Researcher: What is the target?

Modeller: A DUF5678 domain-containing protein from the TACK group of archaea, or possibly one domain of it. The site combines helical surfaces with an exposed strand edge.

Researcher: These are the sequences, starting with the target: MTLVIKKIDEKKLREFKAEAIKRGLTLSEAINQAIDLWLSNTKGEDFEVEKERELNNKVFEELKDRLPKDKYIAIAKGKFLGAYDSLEDVSKALRGLEVKQAIVVKIDKDLPREGEWLTGSMLQ

And the 89-residue minibinder: SNYKPFAKINGLLIAEPPLPNMPHIQAVSDKKGKLPLVIMGSEDFKEILEKYAKEAKEDLKNYKWRKETHKIDGKNYTFYLFDLDEKIQ

Computed backbone of the complex, before any changes:
């Protein structure tokens, strides 16, 4: 397959070609390796987000019947971080943590409890 | 199973809502190391979504935000994205 790329950064291309020569690679081989790496890094980042989501979901499911109502609760890094009065407070709690994903939920005191939450969407 | 990935929006891997009939709120790391807070809901729950978005705009009044609409599985969803790392002075 032939690919034509316009507007490539000339300095980056020179450095890339020089490195390919240093490694004993054709330009095609070096480009294919770069594509593989780029795709692998994207997969690795998505995997870390999914891993944290899974941990946080387990914590949410364990605690959901005991969570305070009418407060923003935050779960991150597989831990219940706390219950907060505002999203700004949640933002502060998440800042400085290397969080890939966090669950943030406000359970309205006027909304249905667990049994009432199960109507419709949960029965599908 | 339960909390599968729902969508990928601008590189953000958005999870399925943990509670039915509620706008989904989550913080998800982007590729630049920022942690936007995302509030989303379907067109079927527009009034509830706008209520939660209004609360977020008030709570996060010092932060930039944007609104996006995306079609997912034939249905329109609205996303409010707040930049938790970029305060408005």
């Amino acid at each position: 397959m032939t690919l034509v790329i316009k507007k490539i950064d000339e300095k980056k291309l020179r450095e890339f070609k020089a490195e390919a020569i240093k490694r004993g690679l054709t330009l095609s081989e070096a480009i294919n390796q770069a594509i593989d790496l780029w795709l692998s890094n994207t997969k690795g980042e998505d995997f870390e987000v999914e891993k944290e989501r899974e941990l946080n979901n387990k914590v949410f499911e364990e605690l959901k019947d005991r969570l305070p109502k009418d407060k923003y609760i935050a779960i991150a890094k597989g831990k219940f971080l706390g219950a907060y009065d505002s999203l700004e407070d949640v933002s502060k709690a998440l800042r400085g943590l290397e969080v890939k994903q966090a669950i943030v939920v406000k359970i309205d005191k006027d909304l249905p409890r667990e049994g009432e939450w199960l109507t419709g969407s949960m029965l599908q | 199973s339960n909390y599968k990935p729902f969508a990928k929006i601008n590189g953000l891997l958005i999870a399925e809502p943990p509670l039915p009939n509620m706008p989904h709120i989550q913080a998800v790391s982007d590729k630049k190391g920022k942690l936007p807070l995302v509030i989303m809901g379907s067109e079927d729950f527009k009034e509830i979504l706008e209520k939660y978005a209004k609360e977020a705009k008030e709570d996060l009044k010092n932060y930039k935000w944007r609104k996006e609409t995306h079609k997912i599985d034939g249905k329109n969803y609205t996303f409010y994205l707040f930049d938790l790392d970029e305060k408005i002075q």

How do they meet?

Modeller: Every structure and outcome here is computed, and none is measured. The binder's third strand pairs with the target's backbone at Lys100 and Ala102. On one side, binder residues lie along the target helix running through Asp46 to Phe60; on the other, they meet target Leu87 and Leu94. The starting design is the current lead, and each mutant is compared with whichever binder leads at the time.

Researcher: What does Ala27Val do?

Modeller: Predicted affinity is about the same, so the lead stays. Valine keeps the backbone hydrogen bond to target Ala102 and reaches target Leu94, but binder Lys31 loses its hydrogen bond to target Thr42. The changes may offset each other.

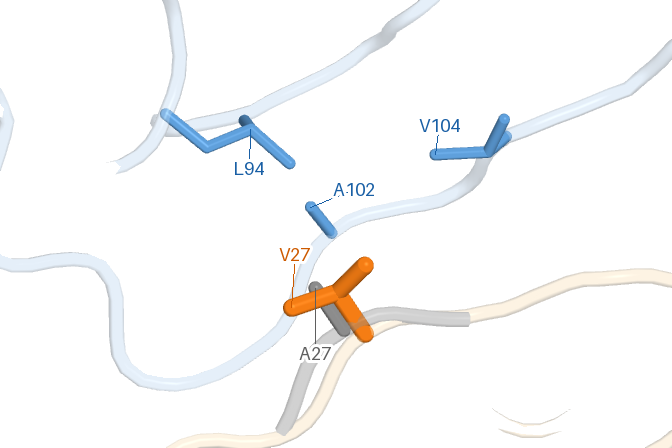
Ala27Val beside target Leu94, Ala102 and Val104, with the old side chain gray, the new one orange and target residues blue. Here and below, any dashes link polar atoms that lie close in one sampled model; the discussion ignores those that don't recur across predictions.

Researcher: And Ala15Gly, on the second strand?

Modeller: It is an equally good predicted binder, near enough, and is not kept. Alanine's methyl rests on target Arg53, which glycine only grazes. Polar contacts rearrange elsewhere, so the methyl seems dispensable or its loss compensated.

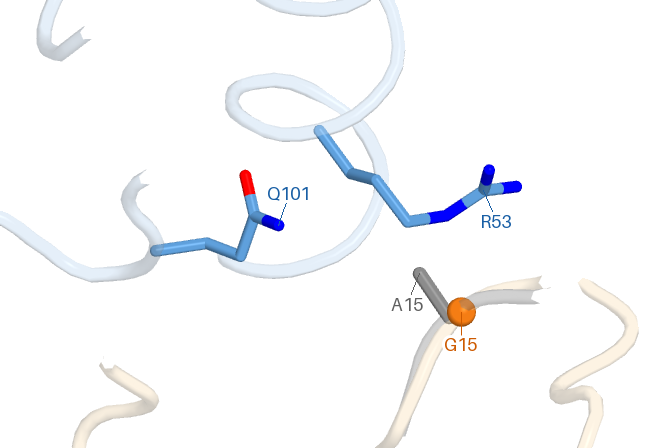
Ala15Gly with target Arg53 and Gln101.

Researcher: What about Ile25Pro?

Modeller: It is a poorer predicted binder. Ile25, on the pairing strand, lies against target Tyr72 and Val104; with proline, no reliable pose emerges. Proline offers less hydrophobic reach and probably distorts the strand.

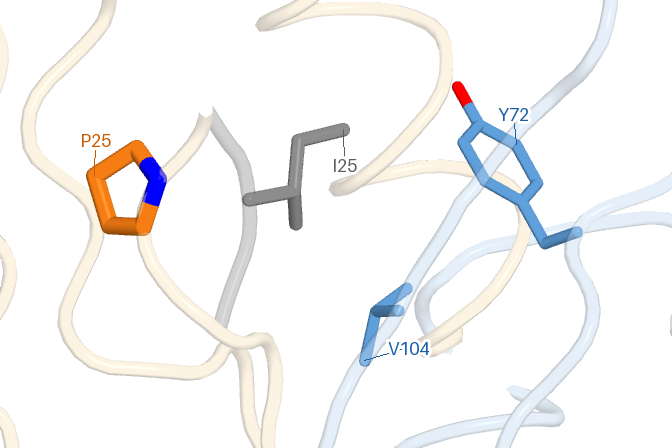
Ile25Pro laid onto the earlier design's pose, with target Tyr72 and Val104.

Researcher: How does Ala56Asp fare?

Modeller: Predicted affinity is lower. Ala56, in the binder's helix, just brushes target Leu87, and the mutant cannot be placed with confidence. A carboxylate beside that leucine may be costly to strip of water.

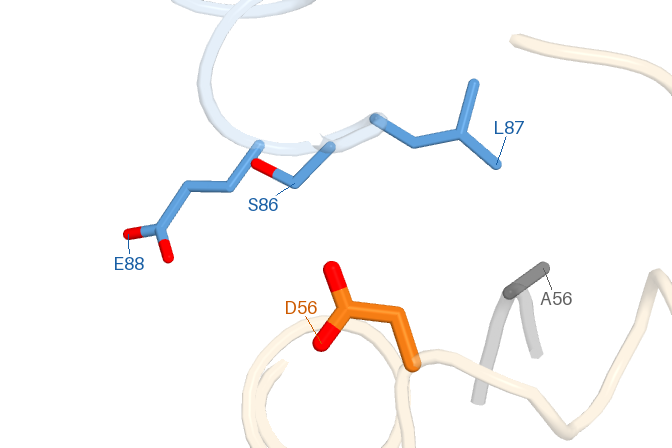
Ala56Asp laid onto the earlier design's pose, with target Ser86, Leu87 and Glu88.

Researcher: And Val28Leu/Tyr52Leu?

Modeller: The pair is predicted to bind more weakly, with an uncertain pose. Val28, on the pairing strand, skims target Val49, Lys100 and Gln101, while helical Tyr52 skims target Lys106 and Asp108. Such light contacts don't explain the loss, and neither mutation can be singled out.

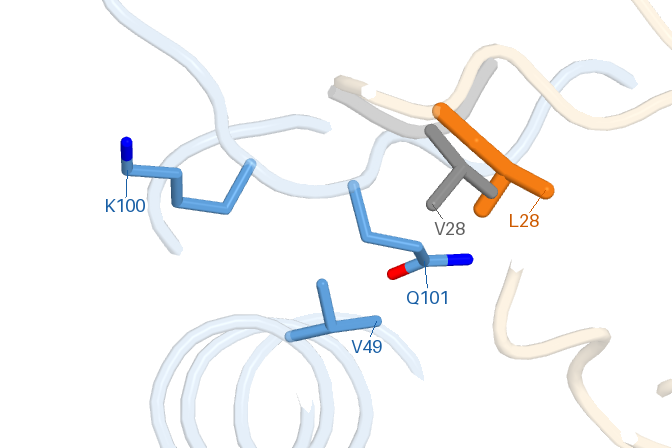
Val28Leu with target Val49, Lys100 and Gln101.

Researcher: What happens with Pro18Val?

Modeller: It is predicted to bind more tightly and becomes the current lead. Proline in this loop touches target Phe60, whereas valine touches both Phe60 and Ile103. The branched side chain appears to cover this hydrophobic patch better, despite contacts lost from binder Pro5 and Lys31.

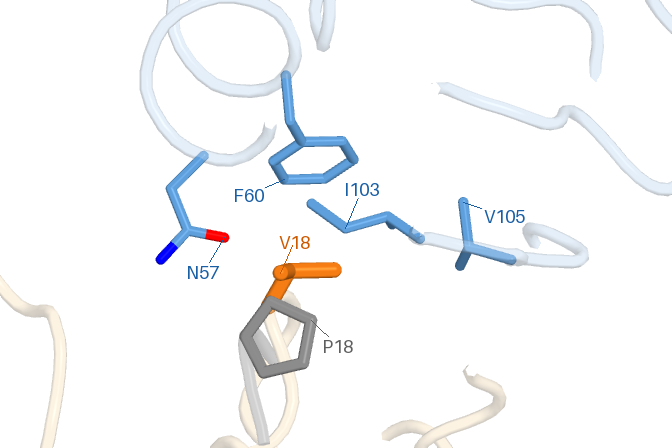
Pro18Val with target Asn57, Phe60, Ile103 and Val105.

Researcher: What does Ala27Met do?

Modeller: It is predicted to destabilize the complex. Methionine retains the backbone bond to target Ala102 and extends to target Ser91 and Leu94, but the binder shifts. The longer side chain may fit only by displacing its surroundings.

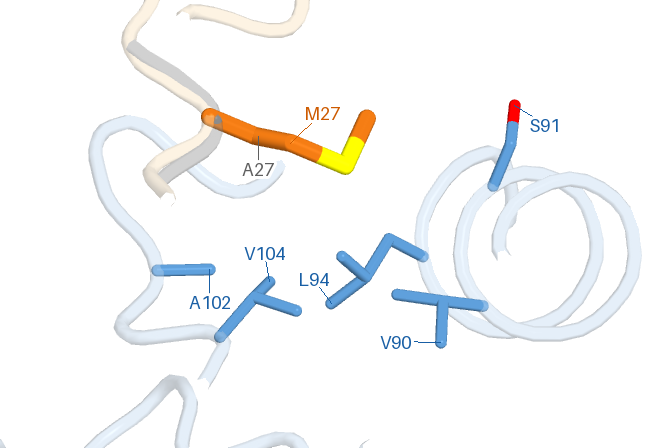
Ala27Met with target Val90, Ser91, Leu94, Ala102 and Val104.

Researcher: And Lys31Gln/Leu84Gly?

Modeller: Predicted affinity is far lower, and no dependable pose remains. Both are loop residues with marginal contacts, Lys31 near target Thr42 and Glu45, and Leu84 near target Ser91. Losing a positive charge or a hydrophobic side chain could matter, but the contacts don't account for so large a drop.

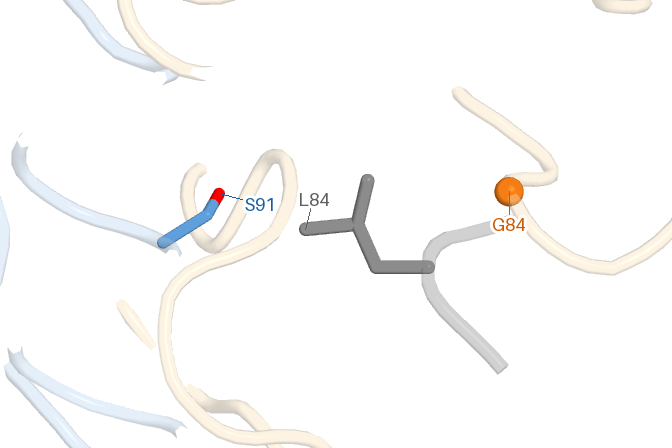
Leu84Gly laid onto the earlier design's pose, with target Ser91.

Researcher: How about Gln26Tyr?

Modeller: It is a much poorer predicted binder. Glutamine, on the pairing strand, lightly touches target Gln101, Ala102 and Val104. Tyrosine grazes only the first two, and the pose moves. The ring may be too bulky here, though the contacts alone don't establish that.

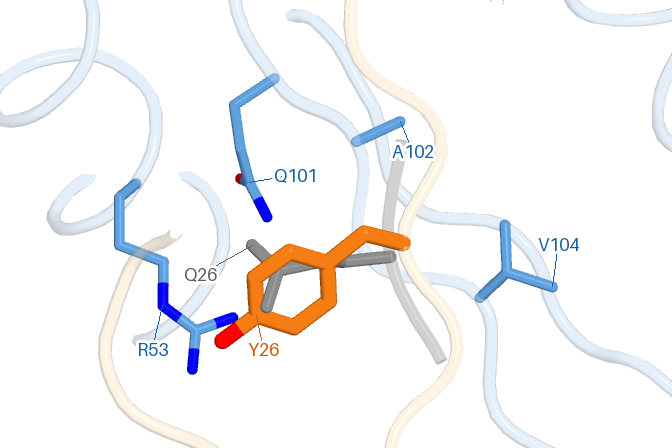
Gln26Tyr with target Arg53, Gln101, Ala102 and Val104.

Researcher: And Ala27Pro?

Modeller: This mutant is predicted to bind more weakly. Proline nestles against target Leu94, Ala102 and Val104, but it has no backbone NH to donate. The hydrogen bond to Ala102 disappears, as does the one between binder Ser29 and target Lys100. Added packing apparently cannot replace strand pairing.

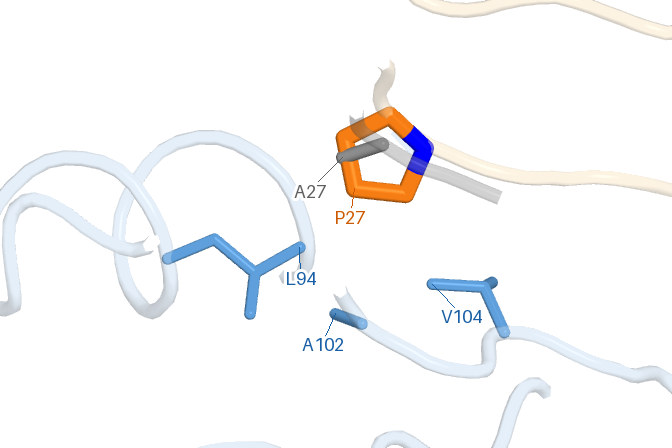
Ala27Pro with target Leu94, Ala102 and Val104.

Researcher: What comes of Pro36Lys/Asp59Ser?

Modeller: Predicted affinity is far higher, making this the current lead, with Val18 retained. Position 36, on the fourth strand, makes no lasting target contact either way. In the helix, Asp59 touches target Ser86 and hydrogen-bonds to the backbone of target Leu87; serine bonds to the backbones of both Leu87 and Glu88. The binder resettles, bringing its Tyr3 against target Arg53 and Glu54, and its Leu13 against target Glu50. Removing a negative charge near Glu88 may help, as may freeing a strand of proline, but their shares cannot be separated.

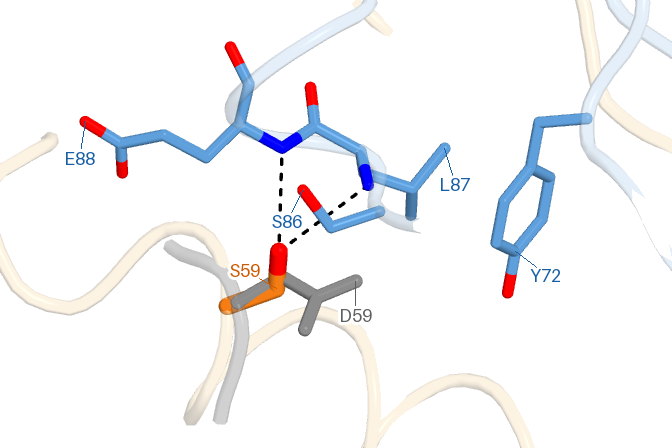
Asp59Ser with target Tyr72, Ser86, Leu87 and Glu88.

Researcher: What about Tyr3Arg/Lys4Arg?

Modeller: They are predicted to destabilize the complex greatly. In the N-terminal loop, Tyr3 lies across target Glu50, Arg53 and Glu54, while Lys4 hardly meets the target. Both arginines make only glancing contact, despite the nearby glutamates. Losing the ring's flat packing surface is a plausible cause, though the mutations come together.

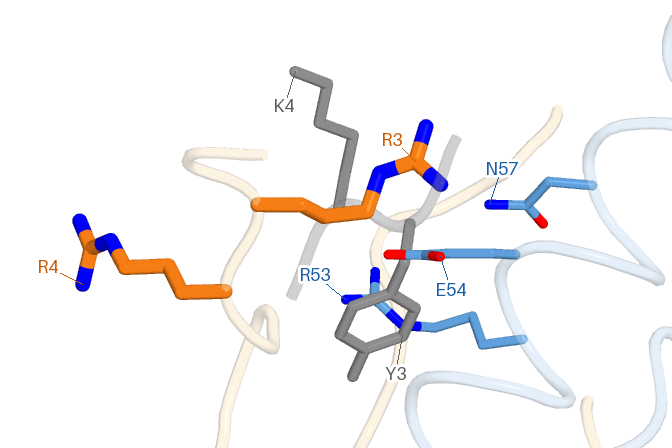
Tyr3Arg/Lys4Arg with target Arg53, Glu54 and Asn57, the old binder laid onto the new pose.

Researcher: And Ile25Val?

Modeller: Predicted affinity is lower. Valine, one carbon shorter, still meets target Val104 but no longer reaches target Tyr72. Together with the proline result, this suggests the position needs isoleucine's reach.

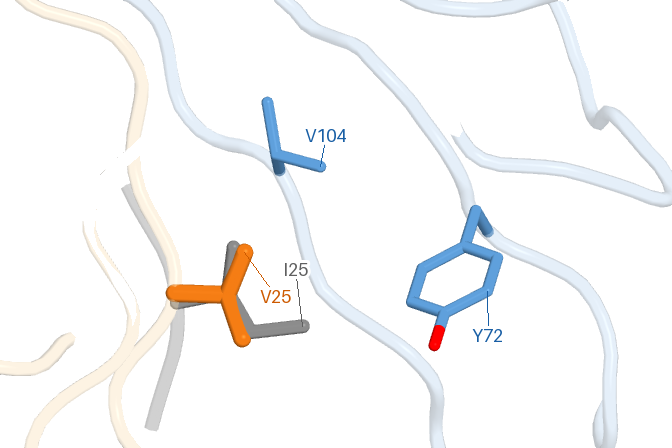
Ile25Val with target Tyr72 and Val104.

Researcher: How does Ala27Val behave in the current lead?

Modeller: Here it is predicted to bind far more weakly. Valine again adds target Leu94 and keeps the bond to target Ala102, but the pose shifts. Binder Tyr3, Leu13 and Glu16 lose contacts with the target helix, although salt bridges form elsewhere. The resettled interface seems less able to accommodate bulk that the starting design tolerates.

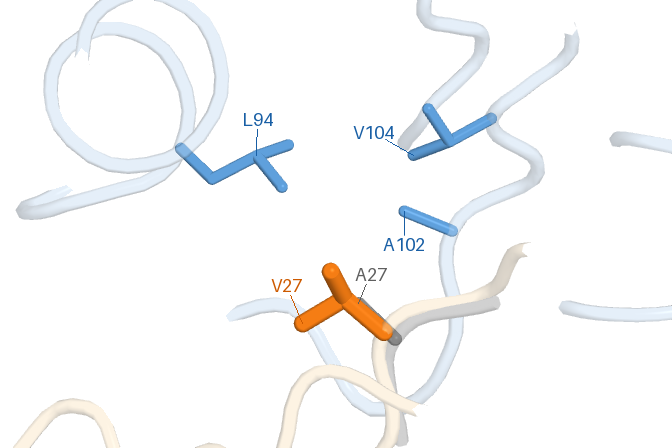
Ala27Val with target Leu94, Ala102 and Val104.

Researcher: What does Leu60Val do?

Modeller: It makes a far poorer predicted binder. Both side chains touch target Leu87 and Glu88, yet the binder moves, losing its Lys8 salt bridge to target Asp46 and some Tyr3 and Leu13 packing. Valine is shorter and less suited to a helix, which may alter how the whole binder sits.

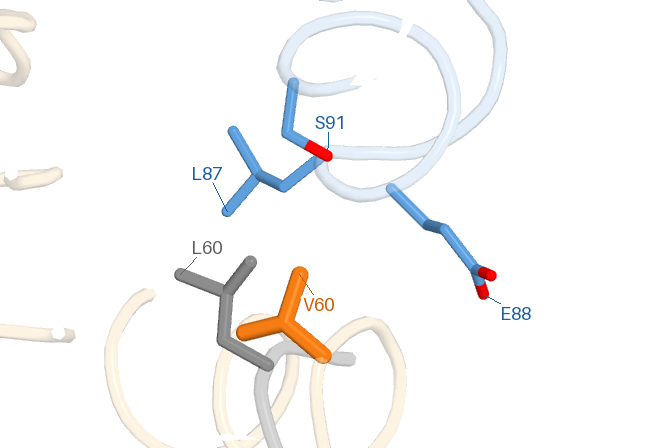
Leu60Val with target Leu87, Glu88 and Ser91.

Researcher: And Leu35Asp?

Modeller: Predicted affinity is much lower, with no trustworthy pose. Leu35, on the fourth strand, sits against target Leu94 and Val99. Aspartate probably both removes that packing and puts a charge on a greasy surface.

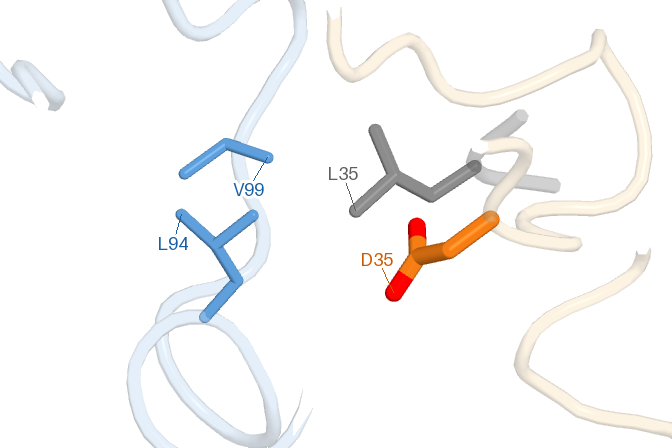
Leu35Asp with target Leu94 and Val99.

Researcher: How does Tyr52Phe fare?

Modeller: It is predicted to bind more weakly. Tyrosine rests on target Leu111, whereas phenylalanine meets target Lys106, and binder Pro20 loses its hold on target Arg113 and Glu114. The hydroxyl may help position the ring, although it shows no hydrogen bond to the target.

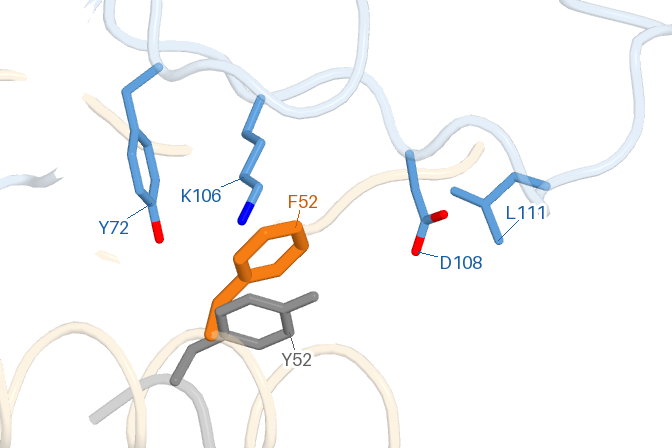
Tyr52Phe with target Tyr72, Lys106, Asp108 and Leu111.

Researcher: And Leu13Met/Ala27Gly?

Modeller: The combination is a poorer predicted binder. Methionine, on the second strand, covers the same target Asp46, Val49 and Glu50 as leucine, and glycine keeps the bond to target Ala102. Binder Val28 loses contact with target Gln101. Both replacements are more flexible, which might loosen the fit, but neither is isolated.

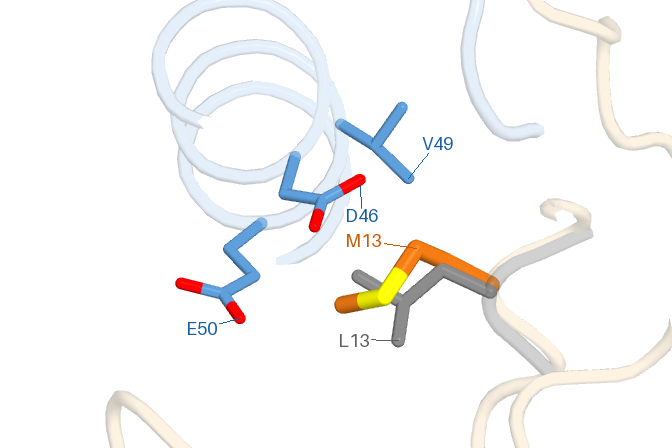
Leu13Met with target Asp46, Val49 and Glu50.

Researcher: Which design comes out best overall?

Modeller: The one carrying Pro18Val/Pro36Lys/Asp59Ser. It is a far better predicted binder than the start, with a confidently modelled interface. Its sequence is: SNYKPFAKINGLLIAEPVLPNMPHIQAVSDKKGKLKLVIMGSEDFKEILEKYAKEAKESLKNYKWRKETHKIDGKNYTFYLFDLDEKIQ

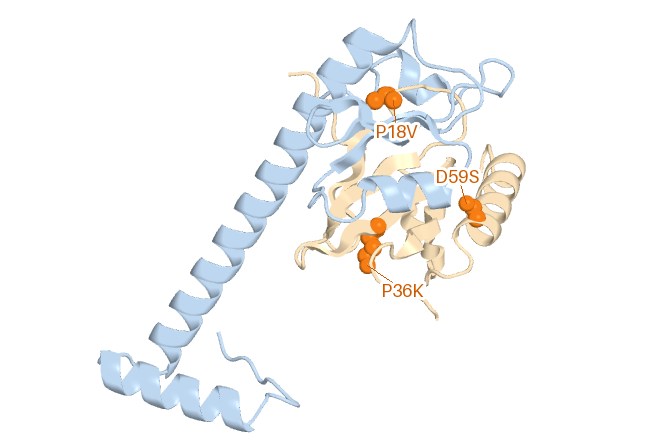
The final complex, with the target pale blue, the binder pale orange and side chains that differ from the start as orange spheres.

Researcher: So what does this target want from a binder?

Modeller: The predictions favor a strand whose backbone pairs with target Lys100 and Ala102, flanked by well-fitted hydrophobic side chains. That means binder Ile25 spanning target Tyr72 and Val104, Val18 on target Phe60 and Ile103, Leu35 on target Leu94 and Val99, and Leu60 by target Leu87. Alanine is the safest choice at binder position 27.

Around that core, the favored design lays Tyr3 and Leu13 along the target helix near Glu50, keeps Tyr52 against target Leu111, and offers a small hydroxyl, Ser59, to the backbone of target Leu87 and Glu88. The evidence for Tyr3, Leu13, Ser59 and Lys36 comes from paired mutations, so it is less certain.

The predictions disfavor proline in the pairing strand, extra bulk at binder positions 26 and 27, shorter side chains at 25 and 60, and aspartate at 35 or 56 against the target's leucines. An added contact seems to help only when the rest of the interface can stay well seated.